A binder to this site on a bacterial acyl-CoA thioesterase faced a mixed chemical problem: a β-strand with exposed backbone groups, aliphatic side chains beside it, and charged residues on the neighbouring helix and loop.

Target sequence: MSSKLIHPLRVRYAECDPQGVVFNSRYLEYFDVALTELWREALGSYEDVMEELEVDLLVAEAGVRYRSPLRFDEEFEIHAVVSRLGTTSTTIAIAIMRGDEQVAEGELRHVFVHRGTAAKTAIPERVRTALSAYGEESPQPIR

Starting nanobody, the first lead: DVQLVESGGGLVQPGGSLRLSCAASESIPEWIALAWYRQGPGEQRELVAVIQTGGRTYYADSVKGRFTISRDNAKNMVYLLMSNLRPEDTAVYYCNRLFEEPWGQGTQVTVSS

The two are predicted to dock like this:
Amino acid sequence: MSSKLIHPLRVRYAECDPQGVVFNSRYLEYFDVALTELWREALGSYEDVMEELEVDLLVAEAGVRYRSPLRFDEEFEIHAVVSRLGTTSTTIAIAIMRGDEQVAEGELRHVFVHRGTAAKTAIPERVRTALSAYGEESPQPIR
Amino acid sequence: DVQLVESGGGLVQPGGSLRLSCAASESIPEWIALAWYRQGPGEQRELVAVIQTGGRTYYADSVKGRFTISRDNAKNMVYLLMSNLRPEDTAVYYCNRLFEEPWGQGTQVTVSS
């Protein structure tokens, strides 16, 4: 069974407009938290692994879809899985959950580059193996 | 799709500065990473600078501290400010989405006495 990141947060005042609604731009920051926490669970220290393997990750593309607003002081969870492992790139699928309600969703696509030269490079095997445990849930045995 | 057209190249002395511009034919969502590349004589095209989703920048070691990438979404522009230029920076410079094709014509930068 694949792992899924689940990371709890609470909306802070600085994240909100004057009506107490989270600014749309803040959701990309929540997605960045998802990346960092998923790497920490899968691989340990994000920075240490990147330095050891001499790679960097570049965010090539993101997408966010908003369904319902988050408001000041609400508790929510970031849920994330690895939806694609390519040769040089990964895609992380993210859902923002307030209880059982999915209030937003999206994805981050990252490309691996060699640290320093910025040349596109294959996903290191250690990283590929670790991230494969966070793949999208396999089809459940149903009907 | 969006066309990206480079301009602002020219001849400059070592130690000089130059600002390259990249005009997009239409608005590019700010969550799409944009980059500058260069190709020197007889060399492979290489990544120089990236402005990522959320505005974070990334630079190849060869240009860190000398080059600055920026974007102006209201004007559909991406810029590369190049300072303290060296003869080794002589190249055709290209703007594109990160690791995407096709390539434009580029803009020539020549650093020479």
């Amino acid at each position: 069974m694949s792992s899924k990141l689940i990371h709890p947060l609470r909306v802070r005042y600085a994240e909100c407009d004057p009506q107490g609604v989270v600014f749309n731009s803040r959701y990309l920051e929540y997605f960045d938290v998802a990346l960092t926490e998923l790497w920490r669970e899968a691989l340990g220290s994000y920075e240490d692994v990147m330095e050891e393997l001499e790679v960097d990750l570049l965010v090539a593309e993101a997408g966010v879809r908003y369904r319902s607003p988050l408001r000041f002081d609400e508790e929510f969870e970031i849920h994330a899985v690895v939806s694609r492992l390519g040769t040089t790139s990964t895609t992380i699928a993210i859902a923002i959950m307030r209880g059982d309600e999915q209030v937003a969703e999206g994805e981050l696509r990252h490309v691996f580059v060699h640290r320093g030269t910025a040349a596109k490079t294959a996903i290191p095997e250690r990283v590929r193996t670790a991230l494969s445990a966070y793949g999208e849930e396999s089809p459940q045995p149903i009907r | 799709d969006v066309q990206l057209v480079e301009s602002g190249g020219g001849l400059v002395q070592p130690g000089g500065s130059l600002r390259l511009s990249c005009a997009a034919s239409e608005s590019i969502p700010e969550w799409i990473a944009l980059a500058w590349y260069r190709q020197g004589p007889g060399e492979q095209r290489e990544l120089v600078a990236v402005i990522q989703t959320g505005g974070r920048t990334y630079y190849a070691d060869s240009v860190k501290g000398r080059f600055t990438i920026s974007r102006d979404n209201a004007k559909n522009m991406v810029y590369l400010l190049m300072s303290n230029l060296r003869p080794e920076d002589t190249a055709v410079y290209y703007c594109n989405r990160l690791f995407e094709e096709p390539w434009g014509q580029g803009t020539q930068v020549t650093v020479s006495s």

All structures and effects described here were model predictions, and none was tested experimentally. Numbering is sequential along each chain rather than by an antibody scheme, and residues not marked as the target's belong to the nanobody.

Variant Leu98Thr, assessed against the target, showed a large loss in predicted affinity. Leu98, in CDR3, had rested against target Leu58 and Ala60, whereas the threonine variant could not be placed reliably. A shorter, polar side chain probably suited this nonpolar patch poorly.

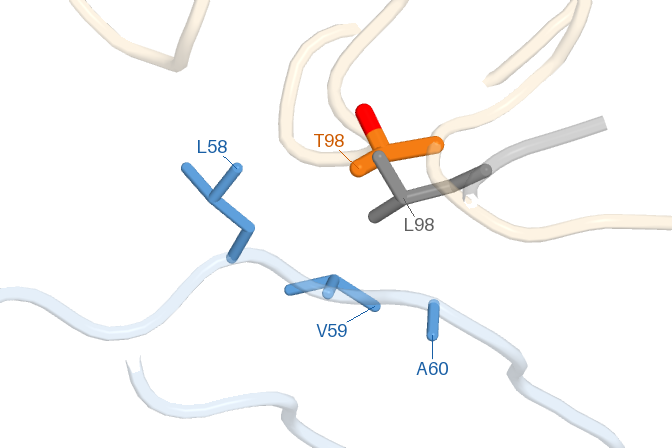
Leu98Thr near target Leu58 and Ala60, with the old side chain gray, the new one orange and target residues blue. These views use one predicted model apiece and draw its polar contacts as dashes; a bond that most other predictions lack is treated as absent in the text.

In mutant Phe99Val, predicted binding was diminished. The CDR3 ring had covered target Val111, Val113 and Lys120, while valine met target Arg109 instead. A new backbone hydrogen bond between Leu98 and target Lys120 apparently did not make up for the lost packing, and the starting design remained the current lead.

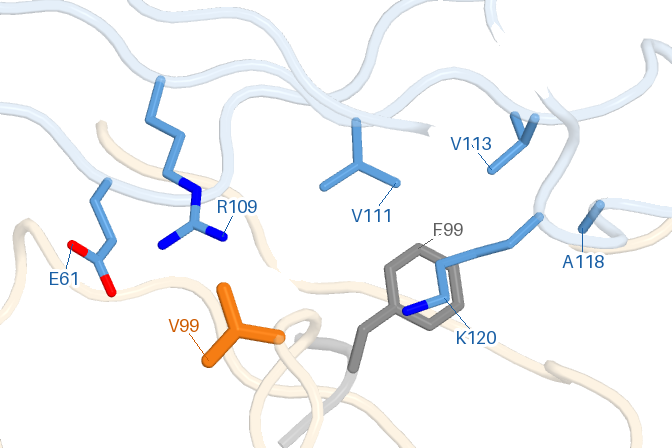
Phe99Val with target Arg109, Val111, Val113 and Lys120.

Engineered into the current lead, Thr53Met tightened modelled binding. This CDR2 position kept its contacts with target Val59 and Ala62 and added target Leu28 and Leu108. The longer, flexible side chain probably filled hydrophobic space between helix and sheet that threonine could not reach. The change was carried forward.

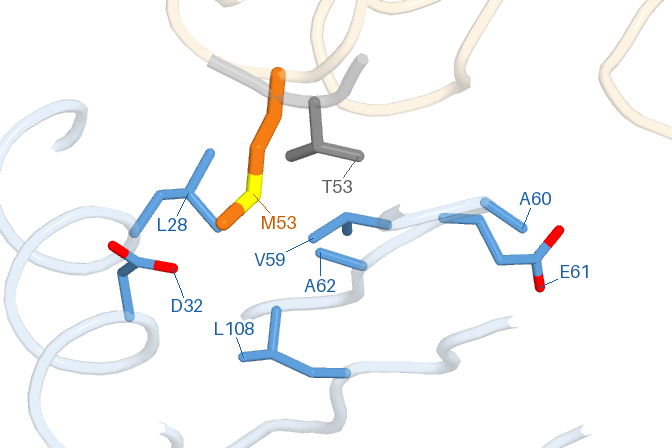
Thr53Met among target Leu28, Val59, Ala62 and Leu108.

For Leu98Ile, the prediction was a large setback. Isoleucine still touched target Leu58 and Ala60, but Tyr58 lost its contact with target Val113. Branching nearer the backbone may have shifted the packing in this design, although the contacts hardly explained so large an effect.

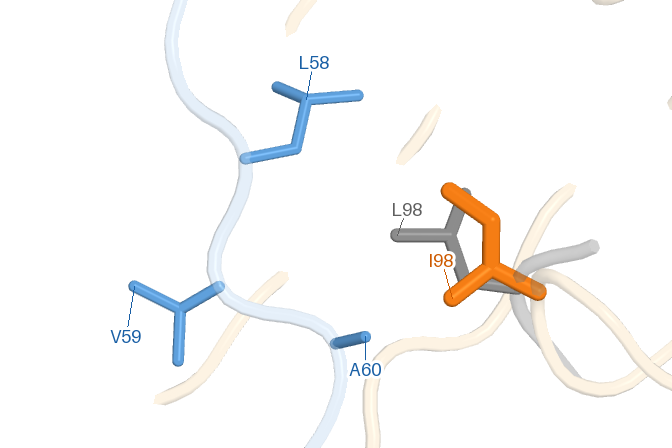
Leu98Ile beside target Leu58, Val59 and Ala60.

Variant Tyr58Phe + Phe99Leu gave a large loss in computed affinity. Phe58, in CDR2, kept the ring contacts but lacked the hydroxyl that had hydrogen-bonded to target Asp56. Leu99 retained target Val111 while exchanging target Val113 and Lys120 for Ala60 and Arg109. Met53 also lost target Leu28, and the salt bridges from Arg56 to target Asp32 and from Glu100 to target Arg109 disappeared. Neither change could be blamed alone.

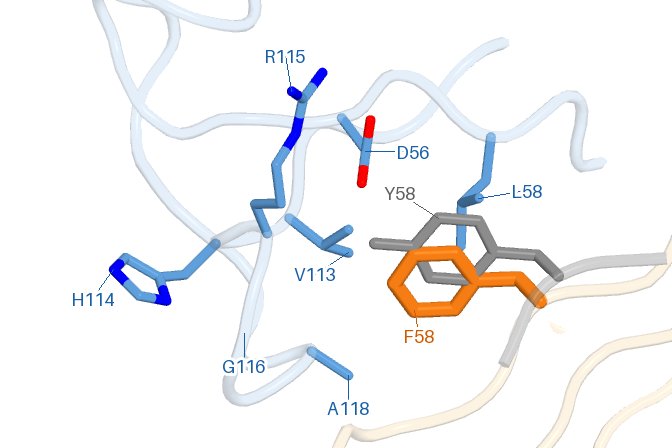
Tyr58Phe with target Asp56, Leu58, Val113 and Ala118.

In mutant Tyr58Leu, modelled binding was greatly diminished. Leucine still lay against target Asp56 and Leu58, but the hydrogen bond was gone, as was contact with target Val113 and Ala118. Tyrosine seemed to serve twice here, covering nonpolar surface with its ring and pairing its hydroxyl with an acid.

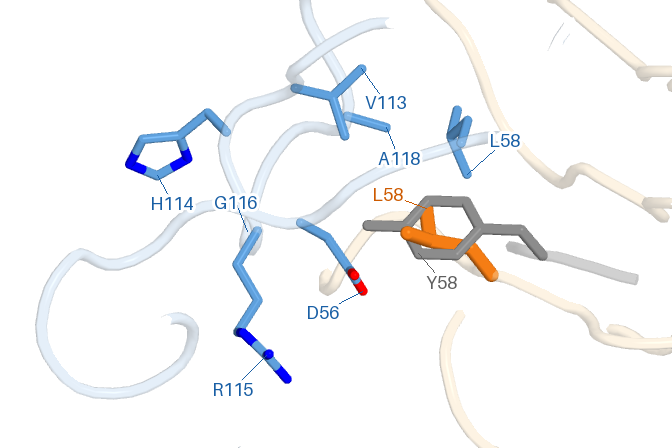
Tyr58Leu with target Asp56, Leu58, Val113 and Ala118.

Introduced into the current lead, Ile32Thr roughly preserved predicted binding. Ile32, in CDR1, had leaned on target Glu61; threonine only grazed target Ala60 and Glu61, and Glu100 now sat near the like charge of that glutamate. The isoleucine contact therefore appeared to contribute little. The change was not kept.

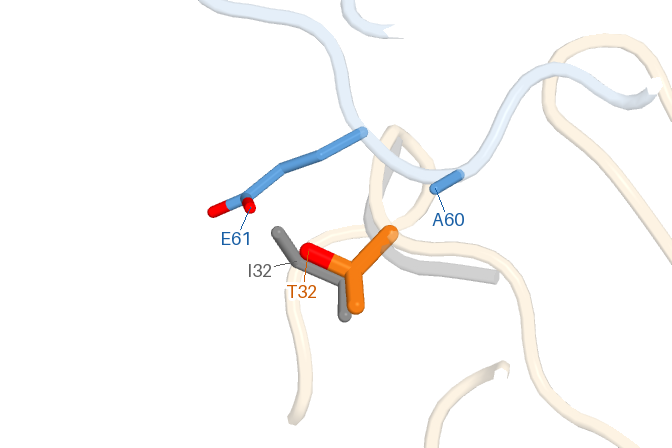
Ile32Thr beside target Ala60 and Glu61.

Glu30Ser amounted to a neutral change in the model. Neither residue made a persistent contact with the target from this CDR1 position, which probably explained why removing the charge mattered little. The current lead kept Glu30.

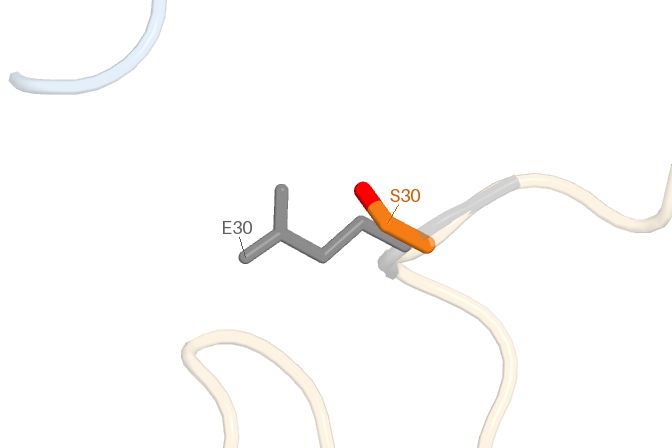
Glu30Ser, with no target residue near enough to be drawn.

Variant Gly54Leu showed a gain in predicted affinity. Glycine, lacking a side chain, had made no lasting contact, whereas leucine reached from CDR2 to Leu28 and Glu29 on the target helix. It plausibly extended the nonpolar contact made by the adjacent Met53, which it joined in the current lead.

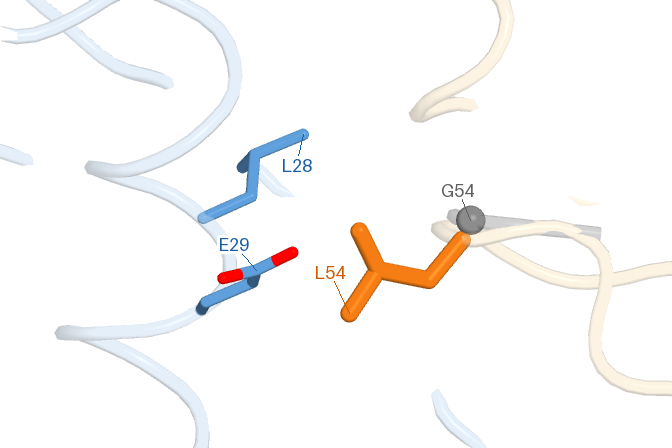
Gly54Leu next to target Leu28 and Glu29.

In mutant Trp31Glu + Leu98Trp, computed binding was diminished. Glu31, in CDR1, kept the packing and backbone hydrogen bond with target Ala62 and added target Leu28. Trp98 held target Leu58 and Ala60 and spread onto target Val111 and Val113, while Phe99 lost the latter. The indole may have competed with Phe99, or the carboxylate may have been ill suited to its nonpolar neighbours; the pair did not separate these possibilities.

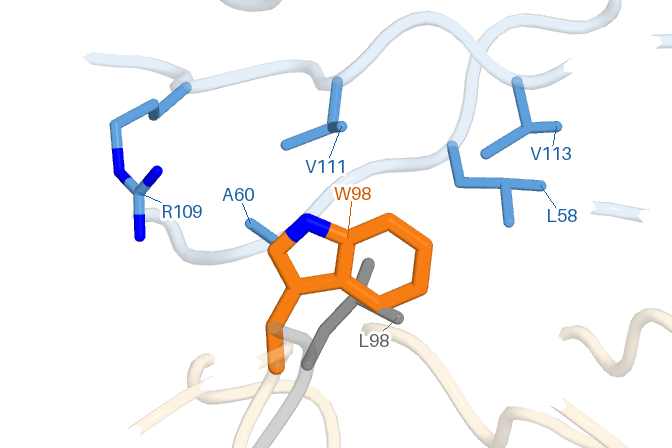
Leu98Trp with target Leu58, Ala60, Val111 and Val113.

Built into the current lead, Trp31Thr + Glu100Ala tightened predicted binding. Thr31 retained the contacts with target Ala62, added a hydrogen bond to that residue's backbone and touched target Leu28. Ala100, in CDR3, gave up the salt bridge to target Arg109 and made no regular contact. A small hydroxyl-bearing residue plausibly suited the strand edge, but neither change was isolated. Both were carried forward.

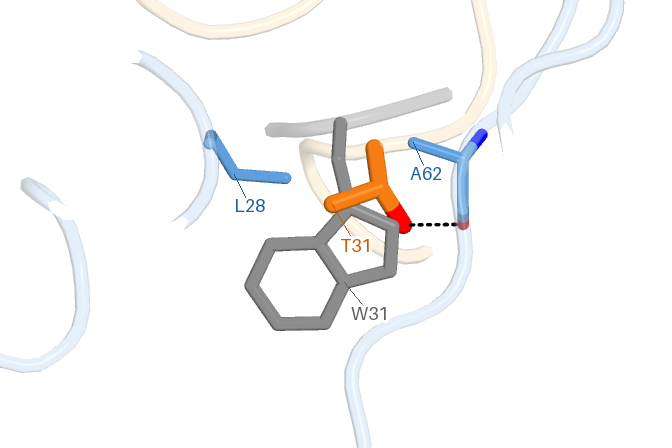
Trp31Thr beside target Leu28 and Ala62.

For Leu98Ile, repeated in this newer lead, the prediction was a neutral change. Isoleucine kept target Ala60 and traded target Leu58 for Val111, while Gln52 lost target Leu58 and Tyr58 lost target Ala118. Given the earlier setback, the cost of isoleucine seemed to depend on the surrounding sequence, in a way the contacts did not explain. Leu98 was retained.

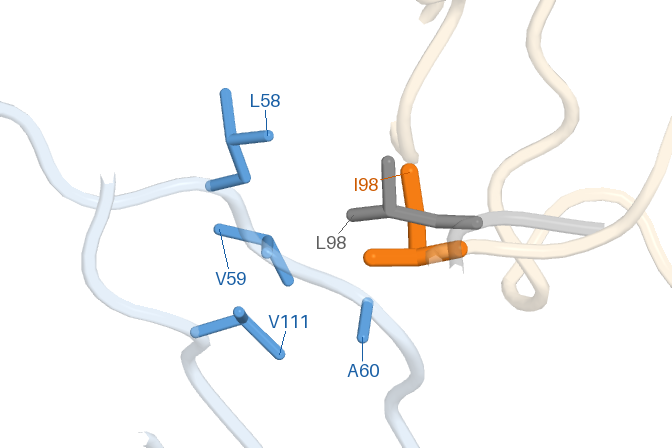
Leu98Ile with target Leu58, Ala60 and Val111.

Variant Tyr58Ile + Phe99Gln gave a large loss in modelled affinity. Ile58 touched only target Leu58, forfeiting target Val113, Ala118 and the hydrogen bond to target Asp56. Gln99 kept target Val111 and Lys120 but also withdrew from target Val113. Removing both rings probably left that patch poorly covered, despite new packing between Gln52 and target Val59.

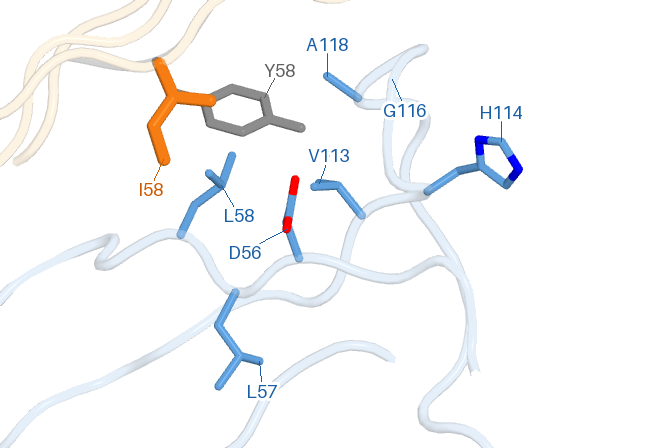
Tyr58Ile with target Asp56, Leu58, Val113 and Ala118.

In mutant Thr31Val + Phe99Trp, predicted binding was diminished. Valine, shaped like threonine but lacking its hydroxyl, lost only the extra hydrogen bond to target Ala62. Trp99 kept the contacts of phenylalanine and added target Leu58. The missing bond, the bulkier ring or both may have outweighed the wider contact.

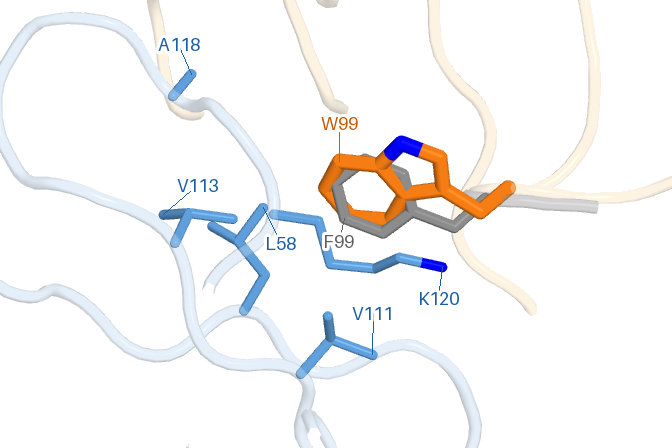
Phe99Trp among target Leu58, Val111, Val113 and Lys120.

Engineered into the current lead, Thr31Met + Ala33Tyr greatly loosened computed binding. Thr31 and Ala33 had paired backbone to backbone with target Ala62 and Ala60, respectively, but the variant yielded no trustworthy arrangement of the complex. Tyrosine may have been too large for the space alanine occupied, although methionine could also have contributed.

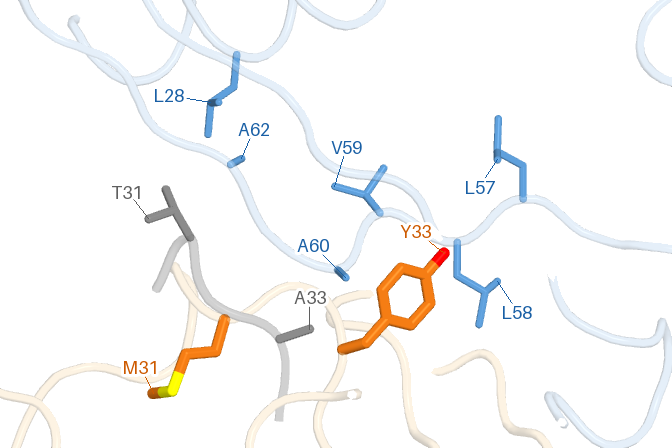
Thr31Met + Ala33Tyr near target Leu28, Leu58, Ala60 and Ala62.

The best design overall carried Trp31Thr + Thr53Met + Gly54Leu + Glu100Ala. It was predicted to bind far better than the starting nanobody, and its interface was modelled with confidence.

Final sequence: DVQLVESGGGLVQPGGSLRLSCAASESIPETIALAWYRQGPGEQRELVAVIQMLGRTYYADSVKGRFTISRDNAKNMVYLLMSNLRPEDTAVYYCNRLFAEPWGQGTQVTVSS

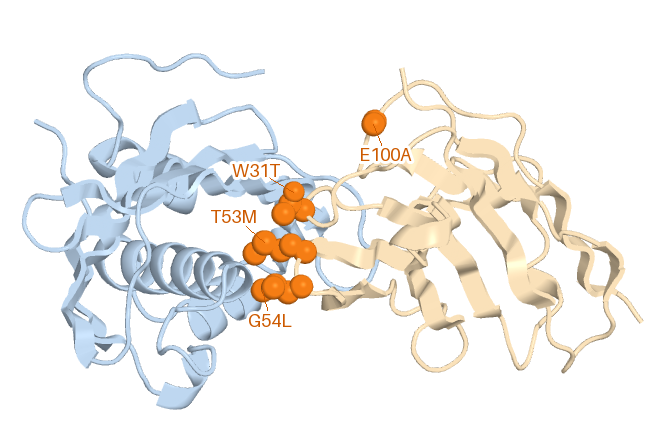
The final complex, with the target pale blue, the nanobody pale orange and side chains that differ from the start as orange spheres.

Taken together, the predictions favored a binder that paired its CDR1 backbone with target Ala60 and Ala62, with a small alanine at position 33 and a hydrogen-bonding threonine at 31, the latter introduced only alongside Ala100. They favored sizeable hydrophobic side chains, Met53 and Leu54, around target Leu28. Tyr58 supplied both a ring and a partner for target Asp56, while Leu98 and Phe99 covered the nonpolar face formed by target Leu58, Ala60, Val111 and Val113. Positions 30 and 32 tolerated small polar residues, and the Glu100 salt bridge appeared dispensable. The predictions argued against removing the aromatic ring at 58 or 99 and against threonine at 98, where even isoleucine was unreliable. Added bulk at 33, 98 or 99 also looked best avoided, although that evidence came only from paired changes.